The target was the ApeA N-terminal domain-containing protein from Bacteroidota.

Target sequence: MIEWINEKFGTEFTEEQLINVKDFSLLWNIFENLVCGNRCNVNRLDERLNPIEFQIADFQENFEYFQNRYTENGTTNVRFEHLNFRNGDRKEFVSNVLLGNENVTSAKVLALTIIVFRFRNNLFHGLKDFMQIDQQEENFRNANQVLKTILTHY

Starting minibinder sequence: QSEIEEAKELIEELIERGSISAAREGAFLLLAAEDNDALLREAKSRLERAVENIDDDDDDDDDFDPSVQ

A model of the two together, with the target as the first chain:
């Protein structure tokens, strides 16, 4: 299957390079069906996740990873800008949570989920992002952990 | 293995008709399904829906900007 994909899309991926991305594709499909129904957006994620009593300890490692990746010296960085937030994706909300201006557990979980939603959208909408997918292993490992943790409540 | 071959044909149709984003998504889902029959059927079903909706493109595609995240 990987050989066929590499031929069709002009890539040289190996199975090891794609492990976390393969898992992400499966986990996102399950998450979208169980959490959002058919199609996710940020408002739908907020509605579905808000009533769940999450434990921040279950997300703490993932929160620290994304906080360290997207903030420097008390501000968000260029990598945060490259998440390519769209209208309605609540960029300012995510920024405030990552900067520590909002510390409620439900806000942290939603912010993490919005980041994961941005990963899914960026993964599938551009050839350039597809060609660079093997370079984002840690991003997808952390995203998969967030999705798995949320899915334990479903 | 007919589910896999049918899914590949749907992916090729999506590529041929210019629906590259849907082709990628279906291909990754098919990869993740491996030998799981239920997941193979889900991947094929998603690809079938994508082919049916080629002319109903999601407006989200217009705002996409490829980047390093």
């Amino acid at each position: 299957m990987i050989e066929w994909i590499n031929e069709k899309f002009g890539t040289e991926f190996t199975e090891e390079q794609l492990i976390n991305v393969k898992d992400f594709s499966l986990l996102w499909n399950i998450f979208e069906n169980l959490v959002c129904g058919n199609r996710c957006n940020v408002n739908r994620l907020d509605e579905r996740l808000n009533p769940i009593e999450f434990q921040i300890a279950d997300f703490q490692e993932n929160f620290e990873y994304f906080q360290n990746r997207y903030t420097e010296n008390g501000t968000t960085n260029v990598r945060f800008e490259h998440l390519n937030f769209r209208n309605g994706d609540r960029k300012e909300f995510v920024s405030n949570v990552l900067l520590g201006n909002e510390n409620v557990t439900s806000a942290k979980v939603l912010a993490l989920t919005i980041i994961v939603f941005r990963f899914r959208n960026n993964l599938f909408h551009g050839l350039k992002d597809f060609m660079q997918i093997d370079q984002q292993e840690e991003n997808f490992r952390n995203a998969n952990q967030v999705l798995k943790t949320i899915l334990t409540h479903y | 293995q007919s589910e896999i071959e049918e899914a590949k044909e749907l992916i090729e149709e999506l590529i041929e008709r210019g629906s590259i984003s849907a082709a990628r998504e279906g291909a990754f889902l098919l990869l993740a399904a491996e030998d799981n029959d239920a997941l193979l059927r889900e991947a094929k079903s998603r690809l079938e829906r994508a082919v049916e909706n080629i002319d109903d493109d999601d407006d989200d595609d217009d705002d996409f900007d490829p980047s390093v995240q």

All structures and effects described here were predicted by a structural model and, however plausible, remain untested by experiment.

The first candidate combined Ile15Leu, Leu29Ile and Val68Phe, and was expected to enhance affinity. In the binder's first helix, Leu15 kept the contact with target Phe9. In the second, the branched Ile29 reached target Ser25 as well as Asn29, whereas Phe68, in the tail, made no persistent contact. Because the binder also shifted, no single change could be credited. All three entered the baseline.

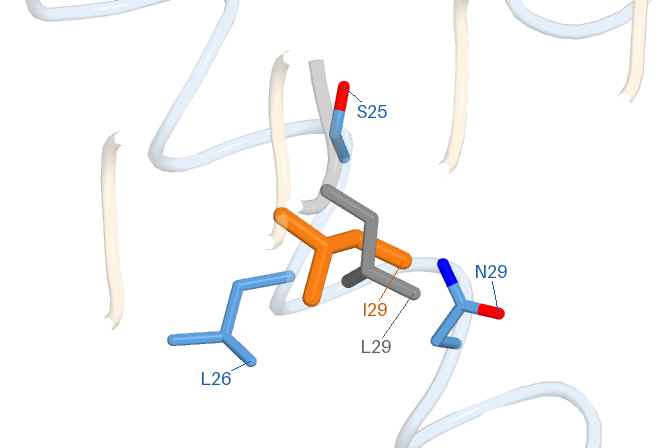
Leu29Ile beside target Ser25, Leu26 and Asn29, with the old side chain in gray, the new one in orange and target residues in blue. Each close-up shows one of several predicted models, with close polar atoms joined by dashes; only those that persist from model to model count as bonds in the text.

Glu12Trp, Ile29Asn and Ala32Tyr together were expected to hurt badly, and the complex could not be modelled reliably. The first-helix Glu12 had formed a salt bridge with target Lys8, which tryptophan cannot replace. In the second helix, Ala32 had fitted against target Lys22 and Leu26, where tyrosine may have been too large, and position 29 gave up its nonpolar side chain.

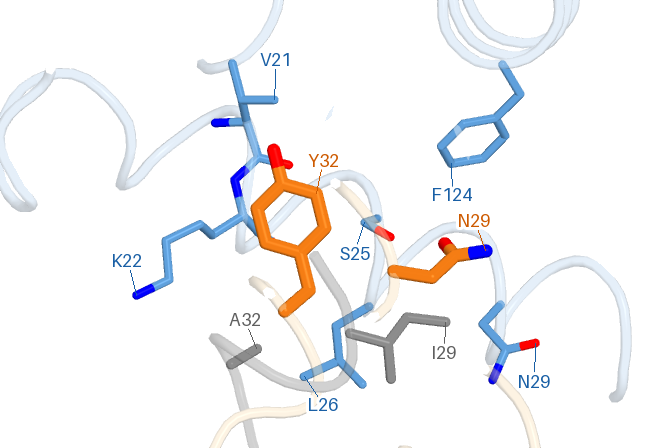
Ala32Tyr and Ile29Asn with target Lys22, Ser25, Leu26 and Asn29.

Glu42Tyr, in the third helix, was expected to enhance affinity greatly. The glutamate had made no lasting contact, but the tyrosine lay against target Leu26, Asn29 and Ile30 and hydrogen-bonded to Asn29. A ring probably suited this partly hydrophobic patch better than a carboxylate, which is costly to strip of water. This candidate became the baseline.

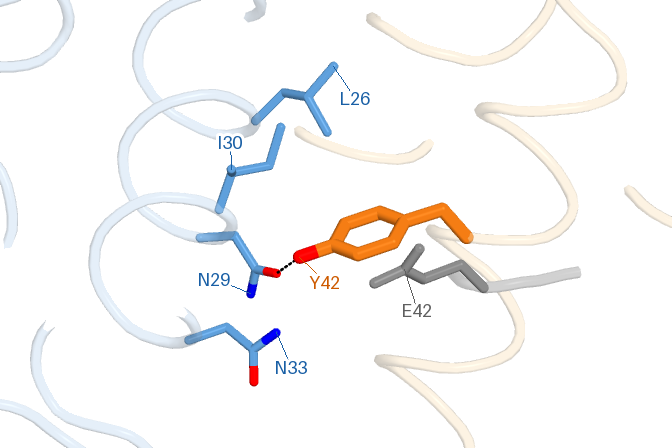
Glu42Tyr with target Leu26, Asn29, Ile30 and Asn33.

For Ala27Asn, a large loss of affinity was expected, and no dependable binding mode emerged. The alanine, in the second helix, had sat against target Ile5 and Phe9. That hydrophobic spot probably offered neither room nor hydrogen-bonding partners for an amide.

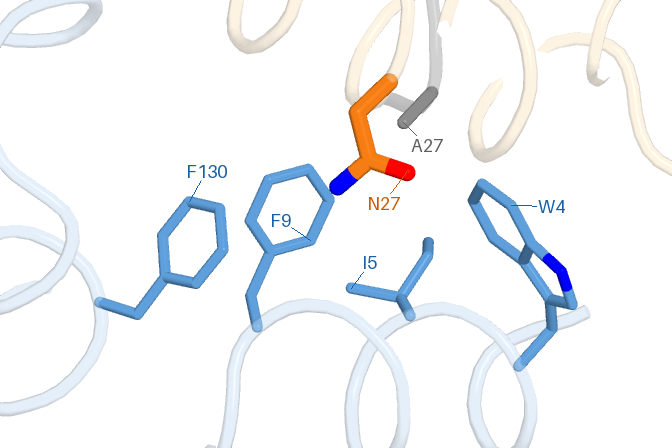
Ala27Asn with target Trp4, Ile5, Phe9 and Phe130.

Lys8Ala, in the first helix, was expected to reduce affinity sharply. The lysine had touched target Met1 and Trp4, while alanine reached only Trp4, and binder Tyr42 lost its hydrogen bond to target Asn29. Lysine's long hydrocarbon stem may have served as packing surface, although these differences seemed small for so large an effect.

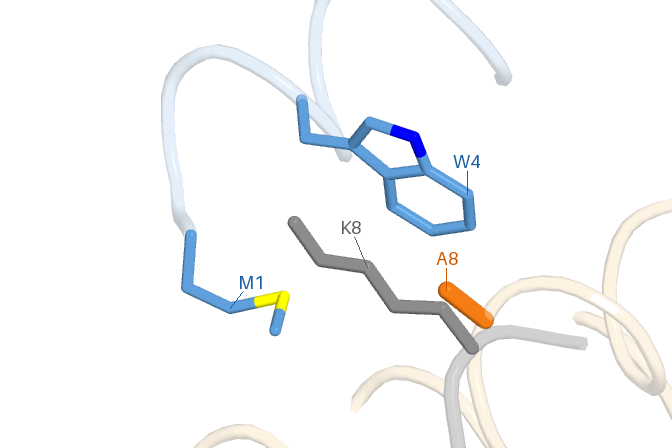
Lys8Ala with target Met1 and Trp4.

The next candidate carried Ala23His, Ile29His and Arg46His, which were expected to hurt severely and left the binder's placement uncertain. In the baseline, Ala23 had touched target Phe9, Ile29 had covered target Ser25, Leu26 and Asn29, and the third-helix Arg46 had hydrogen-bonded to that same asparagine. Polar rings may have fitted the two second-helix sites poorly, but their effects could not be separated.

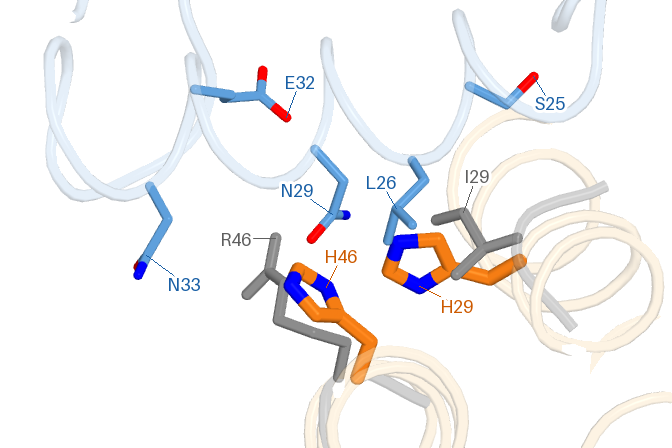
Ile29His and Arg46His, overlaid on the baseline pose, with target Ser25, Leu26, Asn29 and Glu32.

Glu25Tyr, Glu34Leu and Asp62Val were expected to lower affinity. The second-helix Tyr25 kept glutamate's contacts with target Asn29 and Phe124 and added Ser25 and Leu123, while Leu34, in the following loop, settled against target Met1. However, Val62 in the tail lost aspartate's salt bridge with target Arg86 and its contact with His125. Several second-helix contacts also disappeared, so the losses apparently outweighed the new packing.

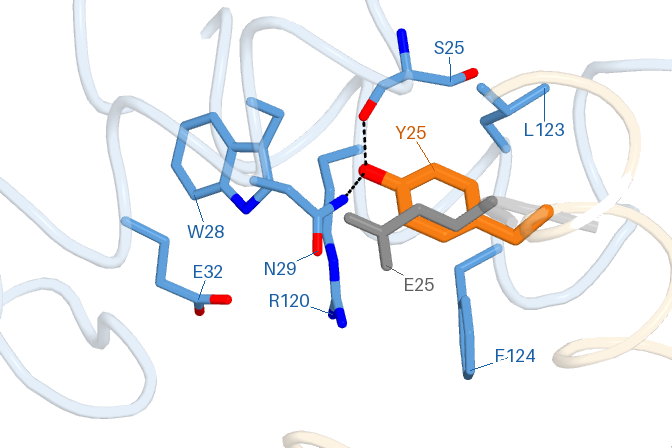
Glu25Tyr with target Ser25, Asn29, Arg120, Leu123 and Phe124.

On its own, Asp62Thr was also expected to hurt. Threonine held on to neither Arg86 nor His125 of the target, suggesting that a negative charge helped to tether the tail in this baseline.

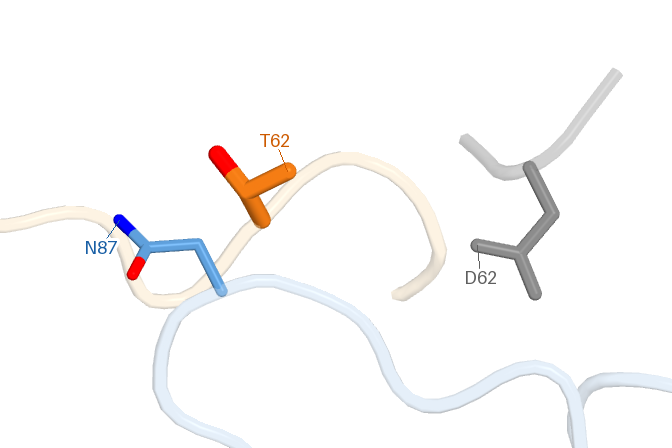
Asp62Thr near target Asn87, with the old binder overlaid on the new pose.

A steep fall in affinity was expected from Lys8Val, Glu25Asn and Asp63Asn, for which the model found no convincing arrangement. The tail's Asp63 had had no regular partner. Likelier causes were the shorter side chains at position 8, which had reached target Met1 and Trp4, and position 25, which had reached target Asn29 and Phe124.

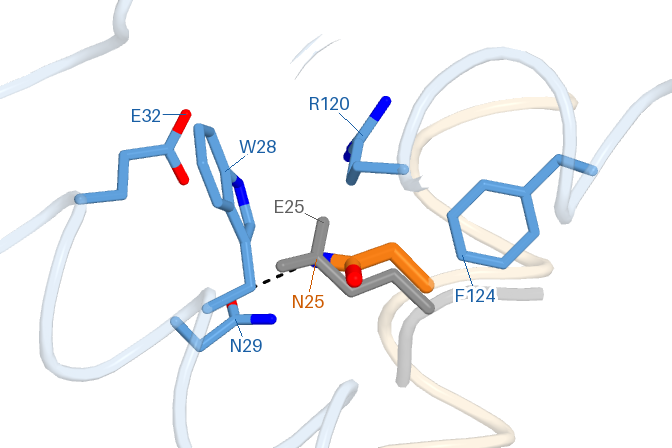
Glu25Asn with target Asn29, Glu32, Arg120 and Phe124.

Glu12Pro, Leu31Tyr and Glu34Leu were expected to be very harmful, and the binding geometry was left unresolved. Proline removed the charge that paired with target Lys8 and could have distorted the first helix. The second-helix Leu31 had nestled among target Met1, Ile2, Ile5, Leu18 and Lys22, a pocket perhaps too tight for tyrosine. Glu34 had only grazed target Met1.

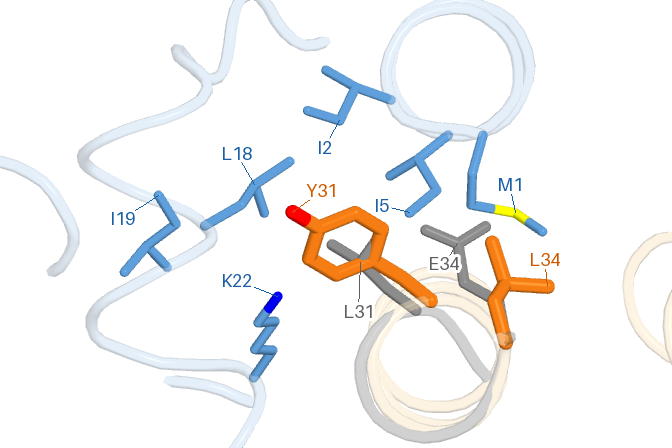
Leu31Tyr and Glu34Leu, overlaid on the baseline pose, with target Met1, Ile2, Ile5, Leu18 and Lys22.

Glu25Asp alone was expected to reduce affinity drastically, with no trustworthy complex predicted. Aspartate retained the charge but was a methylene shorter, so it may have failed to hydrogen-bond to target Asn29 while also resting on Phe124. Its weaker preference for helices could have contributed too.

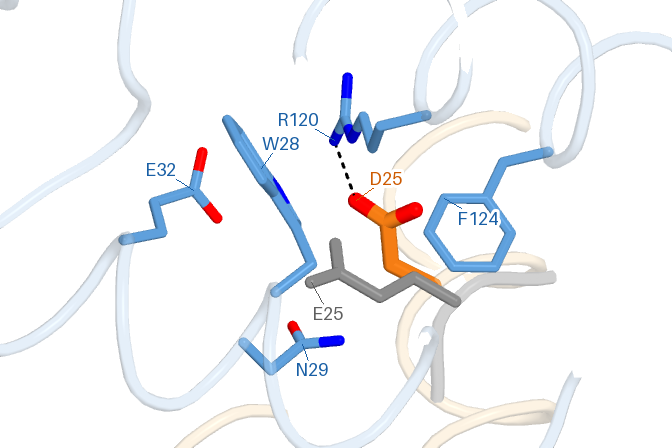
Glu25Asp with target Asn29, Glu32, Arg120 and Phe124.

The combination of Ala22Ile, Arg49Tyr and Asp62His was expected to hurt. Ile22, at a previously unengaged second-helix position, only brushed target Arg39. In the third helix, Tyr49 traded a hydrogen bond with target Asn33 for a glancing contact with Asn38. His62 lost the salt bridge to target Arg86, as valine and threonine had, so polar interactions were surrendered for little packing.

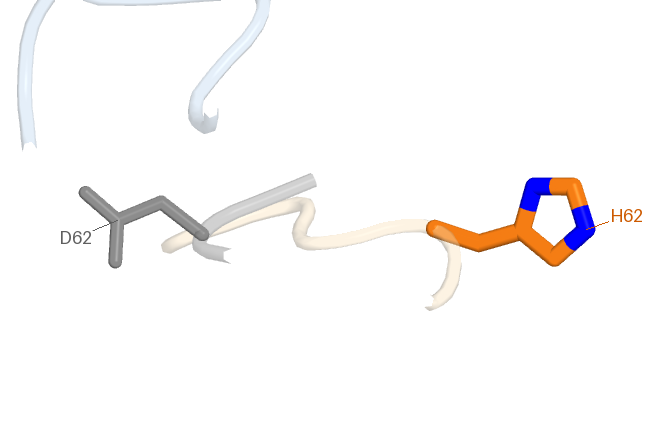
Asp62His, with the old binder overlaid on the new pose and no target residue close enough to draw.

Tyr42His was expected to leave affinity about the same, and the baseline was retained. The smaller ring only skimmed target Leu26, Asn29 and Ile30, but the binder shifted, bringing its Arg24 to target Gly126 and Phe130 and its Glu25 into a salt bridge with target Arg120. These gains may have compensated. Part of tyrosine's earlier benefit may also have come simply from removing glutamate.

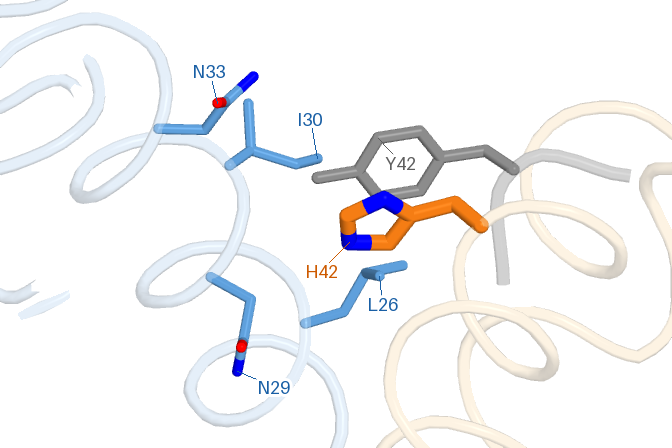
Tyr42His with target Leu26, Asn29, Ile30 and Asn33.

Ile11Leu, Glu25Tyr and Ile29Lys were expected to weaken binding greatly, and gave no credible docking. The first-helix Ile11 had rested on target Trp4 and Phe9. Tyr25 had been compatible with a defined complex earlier, which cast suspicion on the altered shape at position 11 or the charge placed beside target Leu26 by binder Lys29.

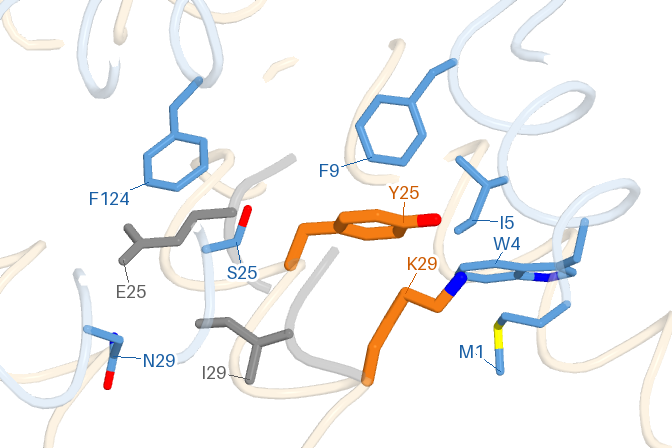
Glu25Tyr and Ile29Lys, overlaid on the baseline pose, with target Ser25, Asn29 and Phe124 among the residues shown.

No appreciable effect on affinity was expected from Ile20Val, which was not adopted. This second-helix residue had only faintly touched target Phe9, and valine lost that contact as the binder shifted. The position appeared peripheral enough to spare a methyl group.

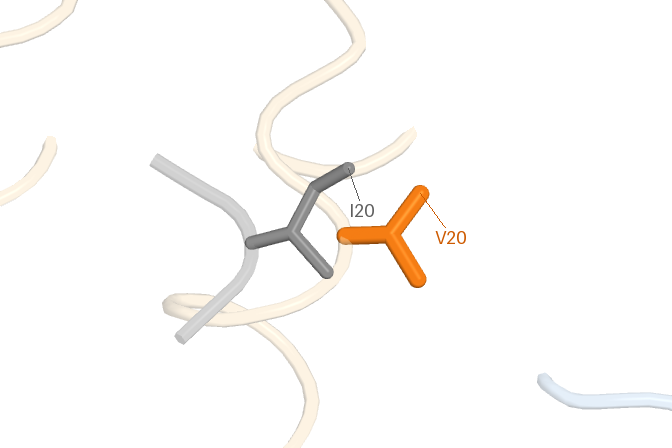
Ile20Val, with no target residue close enough to draw.

Ser21Lys, Leu31Asp and Asp61Arg were expected to hurt substantially. The second-helix Lys21 added target Phe124 to serine's contact with His125 but approached the like-charged Arg120, and Arg61 in the tail scarcely met target Arg86. In the shifted complex, Asp31 formed a salt bridge with target Lys22 but lost Ile2 and Leu18. The ion pair probably could not repay the cost of putting a carboxylate in a hydrophobic pocket.

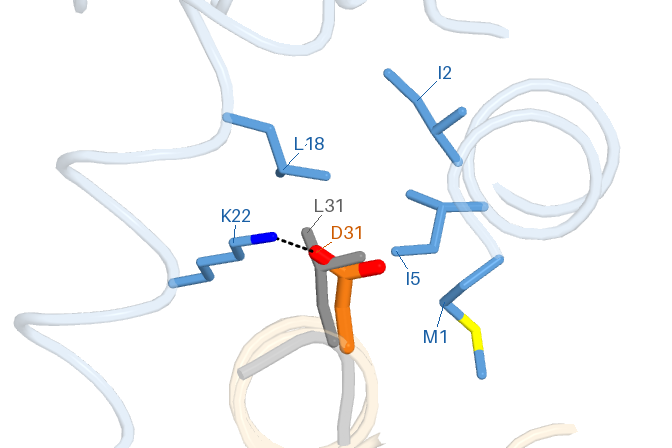
Leu31Asp with target Met1, Ile2, Ile5, Leu18 and Lys22.

With Ile11Tyr, Leu30Phe and Leu31Ala, affinity was expected to drop heavily, and the model could not place the binder with assurance. Alanine would have left Leu31's pocket largely empty. The new rings may also have crowded target Trp4 and Phe9, which Ile11 had touched, and target Met1, which the second-helix Leu30 had touched.

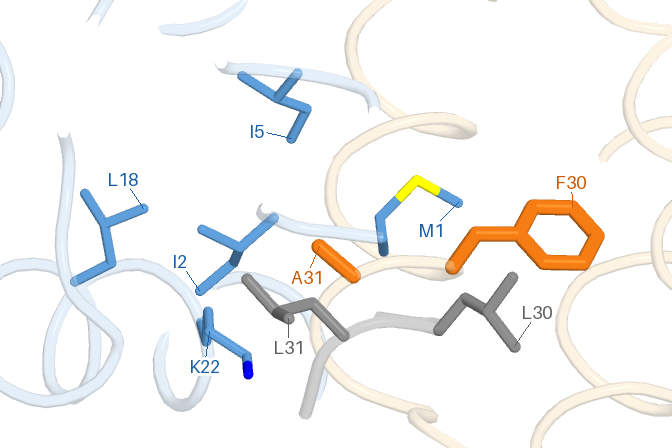
Leu31Ala and Leu30Phe with target Met1, Ile2, Ile5, Leu18 and Lys22.

Ser21Lys, Arg24Met and Arg46Phe were expected to help. Arg24, in the second helix, had touched target Phe124 and Gly126, whereas methionine reached into a cluster of target Phe9, Phe13, Phe124, Leu127 and Phe130. Lys21 lay against target Phe124 and His125, and Phe46 stayed on target Asn29 without arginine's hydrogen bond. The binder shifted, and its Glu25 paired with target Arg120. A flexible, nonpolar side chain among aromatic rings was a plausible source of the gain, though it was never tested alone. All three changes joined the baseline.

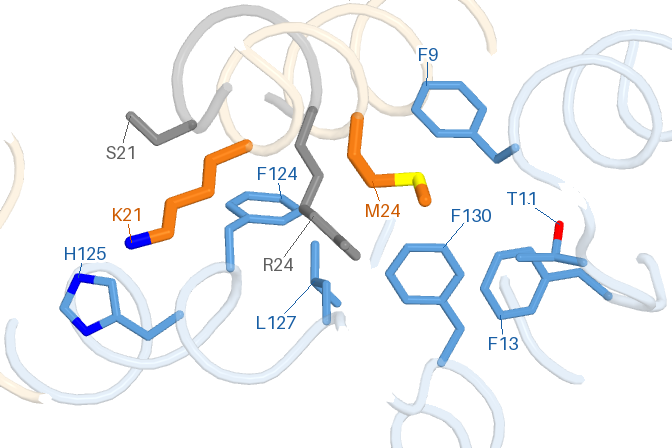
Arg24Met and Ser21Lys with target Phe9, Phe13, Phe124, His125, Leu127 and Phe130.

Lys8Ala, Glu12Gln and Phe68Leu were expected to reduce affinity. Alanine again lost target Met1, and Gln12 exchanged the salt bridge with target Lys8 for a hydrogen bond while losing Trp4. In the tail, Leu68 let go of target His82, which phenylalanine had come to touch. Each change thus gave up a contact, and none was kept.

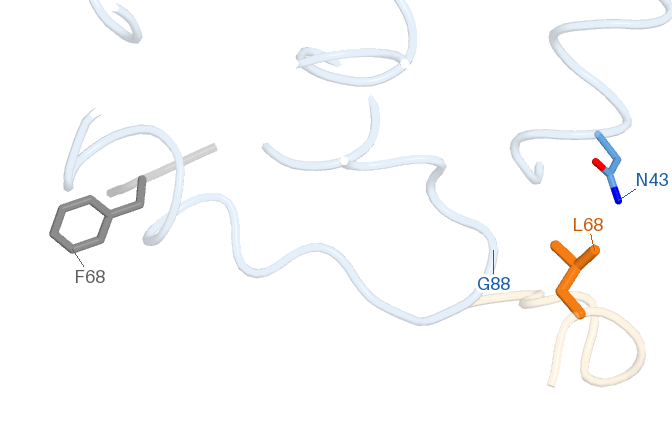
Phe68Leu near target Asn43 and Gly88, with the old binder overlaid on the new pose.

The best design overall therefore carried Ile15Leu, Ser21Lys, Arg24Met, Leu29Ile, Glu42Tyr, Arg46Phe and Val68Phe. Its interface was modelled with confidence, and it was expected to bind far better than the starting design.

Final sequence: QSEIEEAKELIEELLERGSIKAAMEGAFILLAAEDNDALLRYAKSFLERAVENIDDDDDDDDDFDPSFQ

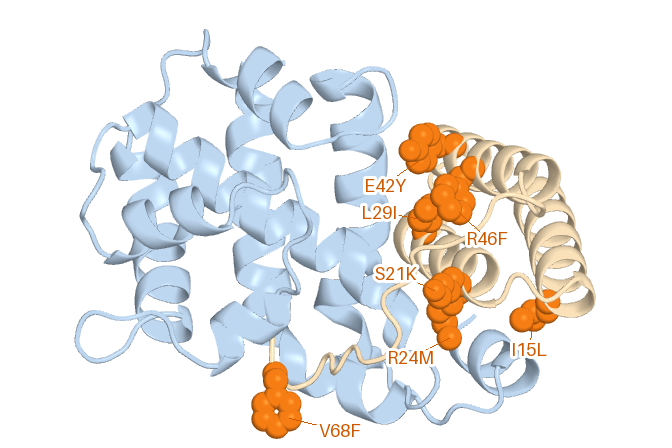
The whole final complex, with the target in pale blue, the binder in pale orange and side chains that differ from the start as orange spheres.

Taken together, the predictions favored a closely fitting, largely nonpolar second helix. Binder Met24 and Phe28 engaged the target's aromatic cluster around Phe13 and Phe124, Leu31 filled the pocket beside target Ile2, Ile5 and Leu18, and Ile29 lay against target Leu26 and Asn29. A small side chain was favored at position 27, and more tentatively at 23 and 32. The third helix was best served by a ring at position 42, with tyrosine and histidine performing similarly, and it accommodated phenylalanine at 46.

Around this core, the predictions favored long charged side chains that could also pack: binder Lys8 against target Met1 and Trp4, Glu12 paired with target Lys8, and Glu25 reaching target Asn29, Arg120 and Phe124. Asp62 appeared useful while it paired with target Arg86, although the final tail rested instead on binder Phe64 and residues 66 to 69. The changes to avoid, on these predictions, were shortening residues 8 or 25 and placing an amide at 27, along with polar groups at 29 and departures from leucine at 31, the latter two judged only in combination with other changes.